User: The target is a DUF1657 domain-containing protein from Bacillota.

Target sequence: MTVGTKLKQTIASAESVAANLRSFSLDTDNRQAKQLYSQLAQNMDSVVQQLKEREQQVASEEPQYNQS

Starting minibinder: SSREIIKTLAEILRALIEFIRNVPLTEEEKKALIKVLRFLIDVIKENEEFIRELAEESDHTGGSTYDDEEDFEELKALIEEAEKLIKKIESS

Predicted starting complex, target first:
């Protein structure tokens, strides 16, 4: 498995975690849990951002004409 | 950076563990939190080698540090702590 393919898989996993945390925030009536899930979803967004920045670095090391 | 990824995951795990331990929760709330915790653990374990490689790759080119290995070991310790907590709650 290439680094680029593993990166895409890992990004998808991180996005799924963030989406699940947001879904759990919507589903709970516990205000403290809502705040926790929303905070953790934001933390997962940071993970996703870091992974996407790494993906861009990998893409620039492998010549591509369509990398937007 | 790769270090921030590992630290952030550890912070998420720690926050979930502390919340479950310190906040009075109904049984349904505990079940939901355990599901979240299990999902995160599974994602980390499925990507463990790659996450480790990201941390090591950054250290190799920017300088080897014991801090990155300590951060990963802390993450693994938090996973073990979370698994113990899940087991305790499920066994009632």
């Amino acid at each position: 498995m290439t680094v680029g393919t593993k990166l895409k898989q890992t990004i998808a996993s991180a996005e799924s975690v963030a989406a699940n945390l947001r879904s759990f925030s919507l589903d709970t009536d516990n205000r403290q849990a809502k705040q926790l899930y929303s905070q953790l979803a934001q933390n997962m967004d940071s993970v996703v951002q870091q992974l996407k920045e790494r993906e861009q670095q990998v893409a620039s090391e492998e010549p591509q004409y369509n990398q937007s | 950076s790769s270090r921030e990824i590992i630290k952030t995951l550890a912070e998420i795990l720690r926050a979930l563990i502390e919340f479950i331990r310190n906040v009075p929760l109904t049984e349904e709330e505990k079940k939901a939190l355990i599901k979240v915790l299990r999902f995160l653990i599974d994602v980390i374990k499925e990507n463990e080698e790659f996450i480790r490689e990201l941390a090591e790759e950054s250290d190799h080119t920017g300088g080897s540090t014991y801090d990155d290995e300590e951060d990963f070991e802390e993450l693994k310790a938090l996973i073990e702590e979370a698994e113990k907590l899940i087991k305790k709650i499920e066994s009632s």

Every structure and binding outcome discussed here is a computational prediction, not a measurement.

How does the binder fare with I12->S and L16->I in helix 1, plus A32->V and D42->Q in helix 2?

Advisor: This mutant ranks higher and becomes the working design. S12 trades isoleucine's packing against target L40, N43 and M44 for a hydrogen bond to N43, while I16 still meets target L40. The larger V32 reaches the target's aromatic F24 and Y37, a plausible hydrophobic match. Position 42 has no stable contact either way. No single substitution can take the credit.

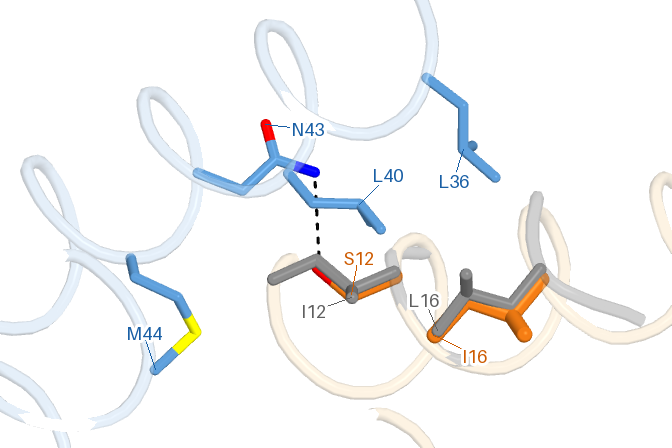
I12->S and L16->I near target L36, L40, N43 and M44, with old side chains gray, new ones orange and target residues blue. The close-ups each come from a single predicted structure, whose polar contacts are dashed; a bond that most other predictions lack is treated as absent in the text.

User: What about S12->I, I16->Y, V23->S in a loop and F50->Q in helix 2?

Advisor: They are predicted to diminish binding sharply. The binder cannot be placed reliably, so its new contacts are unknown. Removing the ring that lies against target K6 and L7, or crowding target L40 with tyrosine, may contribute.

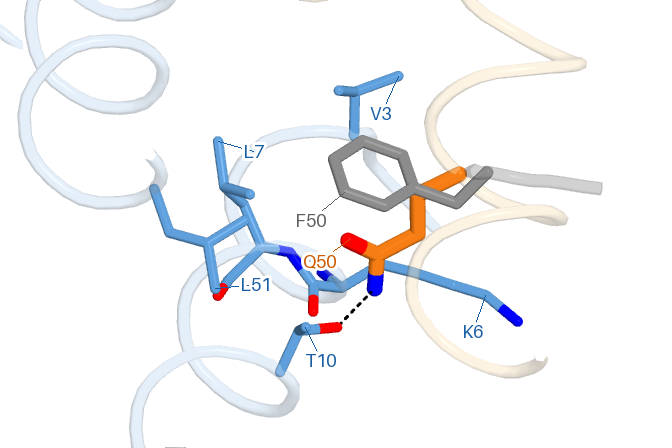
F50->Q beside target V3, K6, L7, T10 and L51.

User: And S12->F, the loop substitution L25->H, and L40->W and E57->Y in helix 2?

Advisor: The mutant ranks far lower, with no trustworthy model of the complex. Large rings may not fit where binder S12 meets target N43 and binder L40 meets target M44.

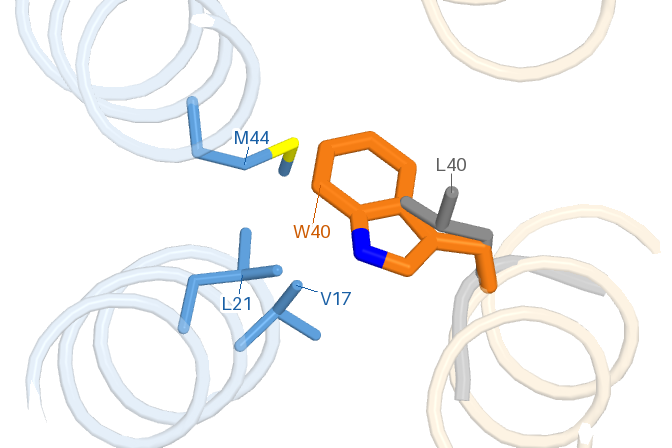
L40->W, overlaid on the earlier pose, near target V17, L21 and M44.

User: What happens with S2->M near the N-terminus, T8->I in helix 1, and F50->D and E53->Q in helix 2?

Advisor: The result is inferior by the score. I8 adds target S46 to threonine's contacts with N43 and V47, but D50 loses target L7 and only grazes K6. M2 and Q53 offer little contact. Losing the aromatic ring may outweigh the added packing.

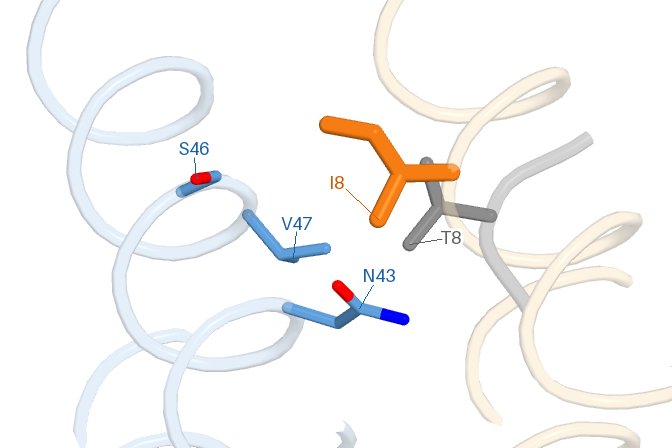
T8->I with target N43, S46 and V47.

User: How about K35->Y and E46->V, both in helix 2?

Advisor: This pair is predicted to boost binding, and both join the working design. Y35 keeps lysine's contact with target F24 and adds packing and a hydrogen bond with N20. V46 has no lasting contact, so the likelier explanation is that a ring bearing a hydroxyl suits this partly aromatic, partly polar patch.

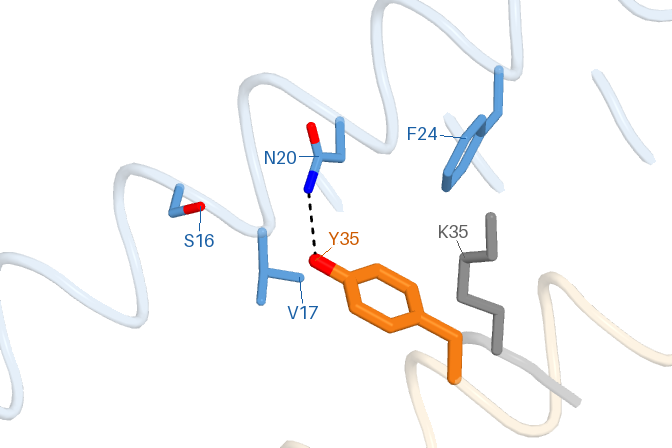
K35->Y with target S16, V17, N20 and F24.

User: What do E4->R in the N-terminal loop and I5->A in helix 1 do?

Advisor: The mutant ranks lower. R4 engages target Q50 more closely, and A5 makes a backbone hydrogen bond to it, but isoleucine's packing against target Q50 and L51 disappears. Alanine is probably too small to cover that surface.

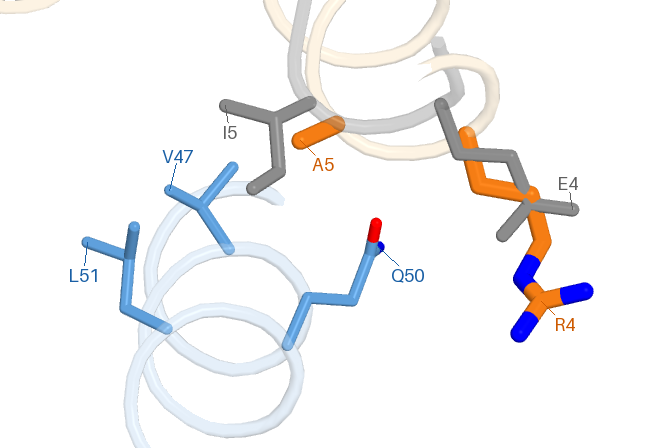
I5->A and E4->R near target V47, Q50 and L51.

User: And E4->L together with F39->H and E57->D in helix 2?

Advisor: By the score, this is far inferior. F39 spans target S13, A14, V17 and M44, whereas the more polar histidine keeps only V17. The shorter D57 loses a salt bridge to target R54. Either loss could outweigh L4's closer contact with target Q50.

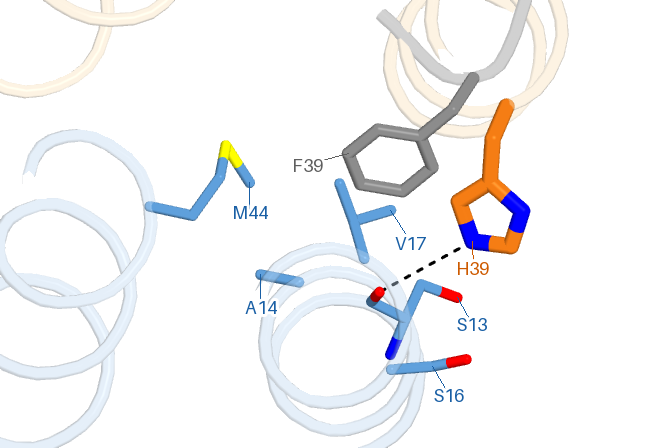
F39->H among target S13, A14, S16, V17 and M44.

User: What comes of I5->L, T8->I, F39->V and F50->D?

Advisor: Predicted binding diminishes greatly. V39 retains target S13 and V17 but falls short of A14 and M44. D50 gives up target L7 and L51 for a salt bridge to R54, while L5 and I8 shift their contacts around target V47. The new ion pair apparently cannot make up for the lost hydrophobic packing.

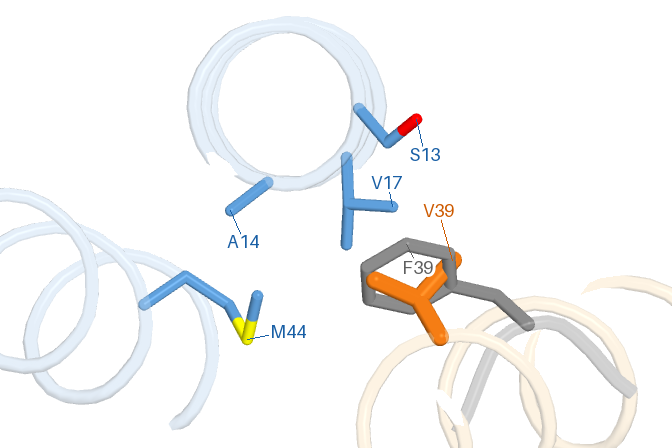
F39->V facing target S13, A14, V17 and M44.

User: Suppose I5->L is paired with L40->A?

Advisor: That mutant ranks lower. L5 exchanges target L51 for V47 and gains a backbone hydrogen bond to Q50. Binder A40 no longer reaches target M44, possibly leaving a hydrophobic gap, and binder T8, F50 and L54 also lose contacts.

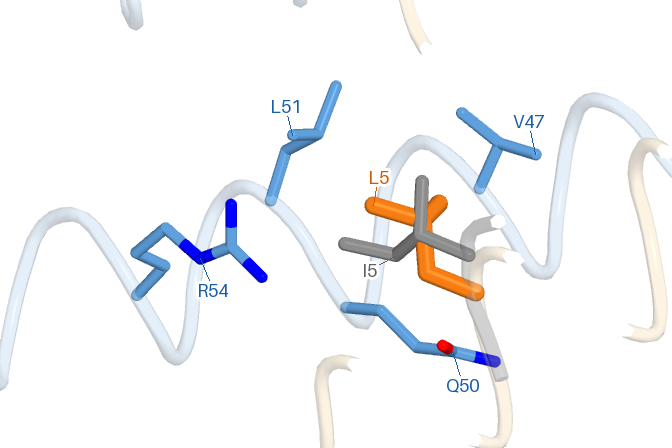
I5->L alongside target V47, Q50, L51 and R54.

User: What about S2->Y and Y35->F?

Advisor: They are predicted to diminish binding. Position 2 has no stable contact before or after. F35 keeps target F24 but loses both the packing and the hydrogen bond with N20, suggesting that tyrosine's hydroxyl matters.

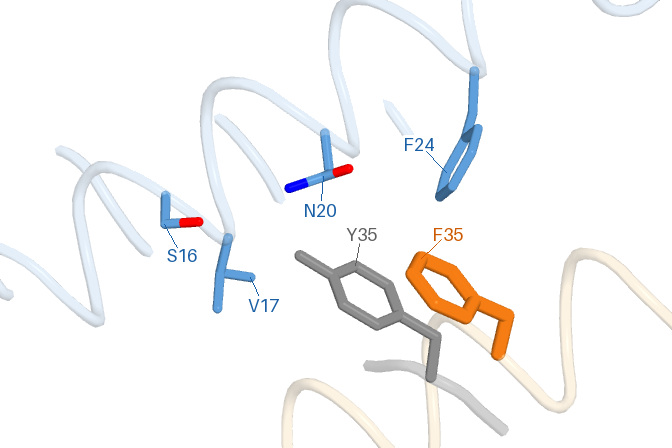
Y35->F near target S16, V17, N20 and F24.

User: How does V32->Y with F39->H compare?

Advisor: It ranks much lower. Y32 preserves the contacts with target F24 and Y37 and adds a hydrogen bond to D27. However, H39 again retains only target V17, which makes it the likelier cause.

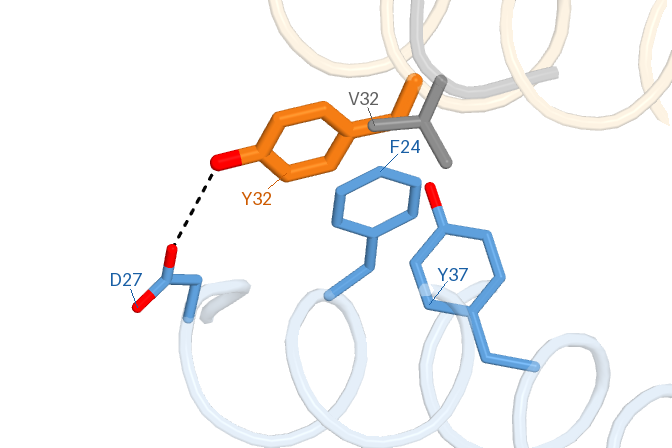
V32->Y with target F24, D27 and Y37.

User: And V32->Y with S12->Y?

Advisor: This mutant is far inferior by the score, and its placement on the target is uncertain. Y32 fits into the previous mutant's interface, so suspicion falls on a bulky ring replacing the serine that bonds to target N43.

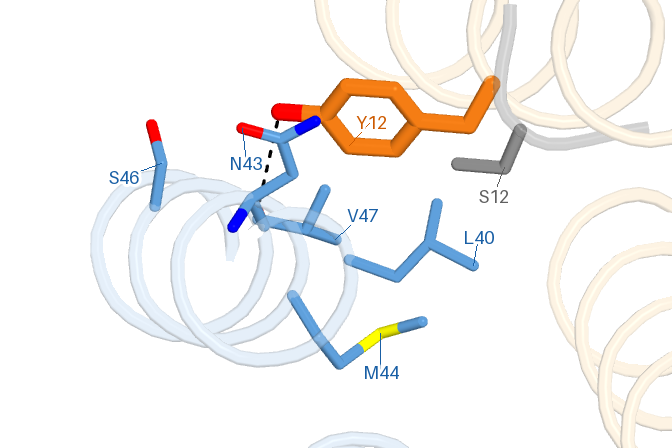
S12->Y beside target L40, N43, M44, S46 and V47.

User: What is the effect of S12->A and E57->D?

Advisor: Binding is predicted to diminish substantially. Alanine lacks the hydroxyl that bonds to target N43 and only brushes N43 and L40. D57 keeps its charge but loses the salt bridge to target R54. Both polar links may matter, though their effects cannot be separated here.

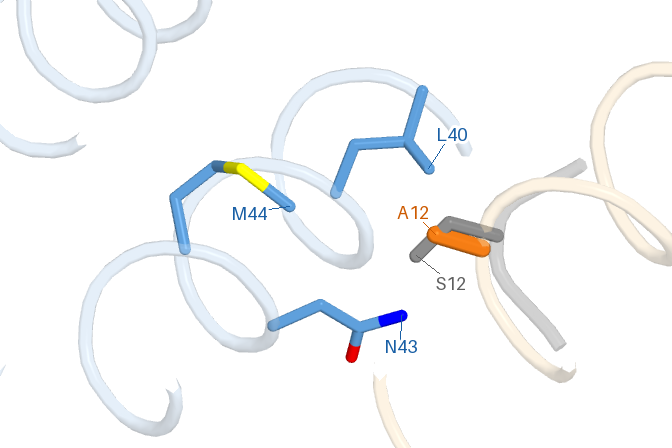
S12->A near target L40, N43 and M44.

User: How about I5->L with F50->Y?

Advisor: The mutant is superior by the score, so the working design takes both. L5 rests against target V47 and Q50 instead of Q50 and L51. The ring at 50 moves from target L7 and L51 to R54, and aromatic rings often pair well with arginine. Binder T8, Y35 and L54 lose some packing, so the contacts explain the gain only partly.

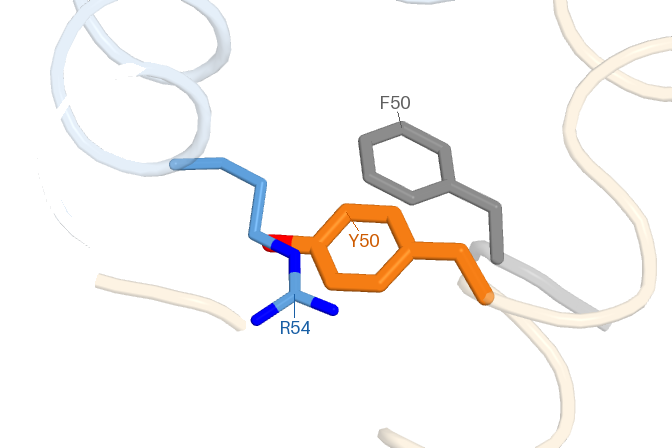
F50->Y by target R54, with the old binder overlaid on the new pose.

User: What follows from Y35->N and Y50->D?

Advisor: They rank far lower. N35 loses tyrosine's packing with target V17 and F24 and its hydrogen bond to N20. D50 leaves target R54 and merely skims V3 and K6. Short polar side chains seem unable to replace these broad rings.

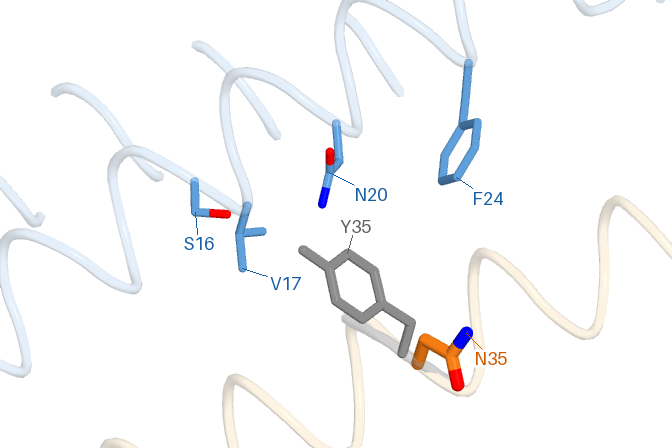
Y35->N facing target S16, V17, N20 and F24.

User: And S12->Y and F39->L, with V43->Y in helix 2?

Advisor: This set is predicted to diminish binding severely, and no reliable complex emerges. The tyrosines may crowd target N43 and T10, which binder S12 and V43 respectively contact, while leucine may underfill F39's site.

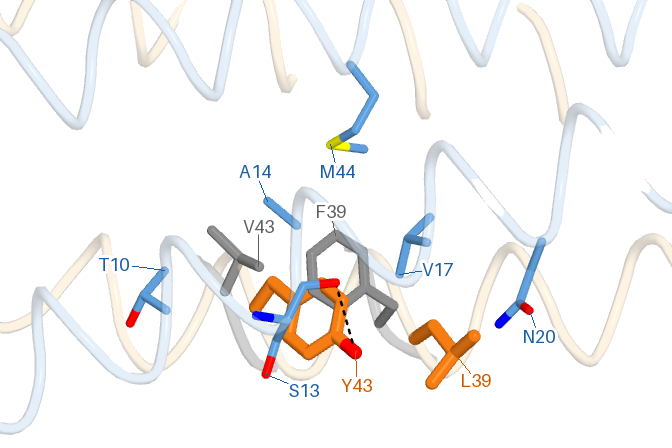
F39->L and V43->Y near target T10, S13, A14, V17, N20 and M44.

User: What about E4->L and L40->V, with E11->H and A15->F in helix 1?

Advisor: The mutant is much inferior by the score. L4 keeps target Q50, H11 loses faint contacts, and F15 gains target Q39. The shorter V40 scarcely reaches target M44, echoing L40->A, although that need not explain so large a drop.

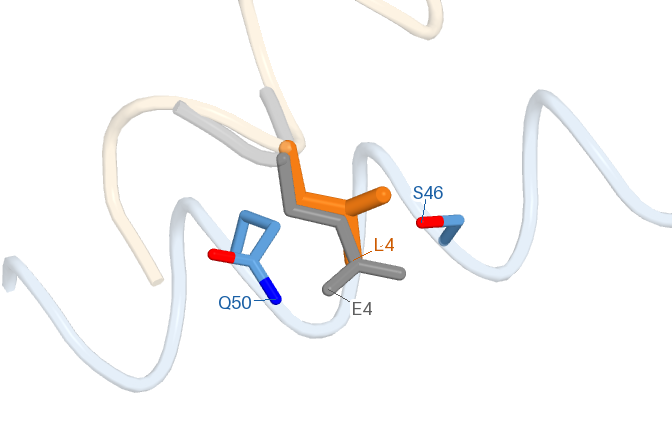
E4->L beside target S46 and Q50.

User: How do S1->Y at the N-terminus, F39->M and Y50->F fare?

Advisor: Together they rank far lower. Y1 loses a backbone hydrogen bond to target Q50. Yet M39 touches the same target residues as phenylalanine, and F50 keeps target R54 while adding V3 and V58. The contacts do not readily account for this result.

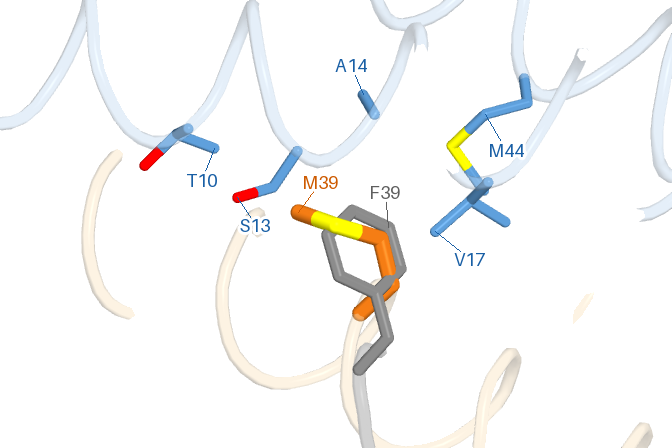
F39->M among target T10, S13, A14, V17 and M44.

User: And E4->R and T8->I, with L54->Q in helix 2?

Advisor: These are predicted to boost binding and enter the working design. I8 keeps target N43 and adds S46, while Q54 hydrogen-bonds to target Q50 where leucine has no stable contact. R4 loosens its contact with Q50, and the backbone bond to that residue passes from binder S1 to R3. E4->R and T8->I also occur in lower-ranking mutants, so Q54 is a plausible contributor, though it is never isolated.

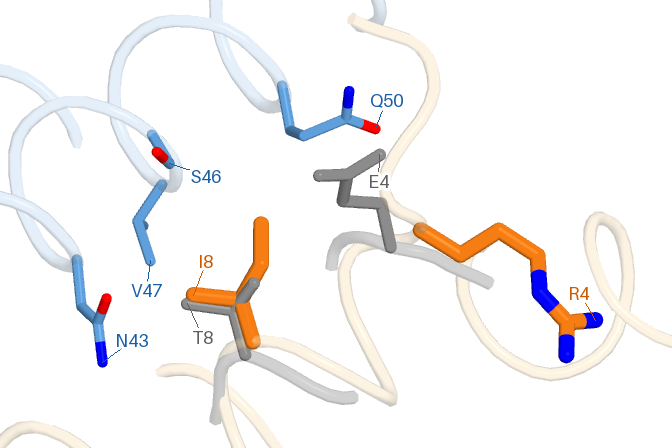
T8->I and E4->R with target N43, S46, V47 and Q50.

User: Which design is best overall?

Advisor: The current working design, which ranks far higher than the start and has a confidently predicted interface. It carries E4->R, I5->L, T8->I, I12->S, L16->I, A32->V, K35->Y, D42->Q, E46->V, F50->Y and L54->Q.

Final sequence: SSRRLIKILAESLRAIIEFIRNVPLTEEEKKVLIYVLRFLIQVIKVNEEYIREQAEESDHTGGSTYDDEEDFEELKALIEEAEKLIKKIESS

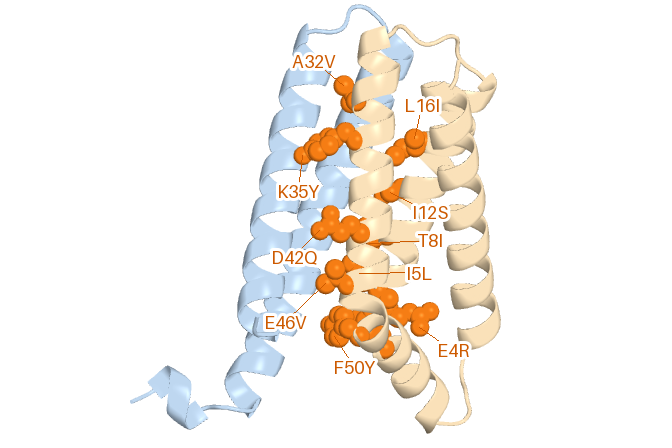
The final complex, with the target pale blue, the binder pale orange and side chains that differ from the start as orange spheres.

User: What does this target want from a binder?

Advisor: The predictions favor a hydrophobic face built from two helices. Binder F39 covers target S13, A14, V17 and M44, with binder L40 also against M44. Aliphatic L5, I8, I16 and V36 meet target V47, N43/S46, L40 and L21, respectively. Binder V32 lies against target F24 and Y37, and binder F19 against target Q32, A33 and L36.

Around that face, they favor side chains able to hydrogen-bond: a small serine at 12 for target N43, asparagine at 47 for target R54, and glutamine at 54 for target Q50. Tyrosine is preferred at 50, against target R54, and at 35, which contacts target V17 in the final model and bonds to N20 in earlier ones.

They disfavor replacing F39, shortening binder L40 or E57, removing the hydroxyl at 35, and placing alanine at 5, an aromatic ring at 12 or aspartate at 50. Because every mutant combines substitutions, each of these preferences remains an inference.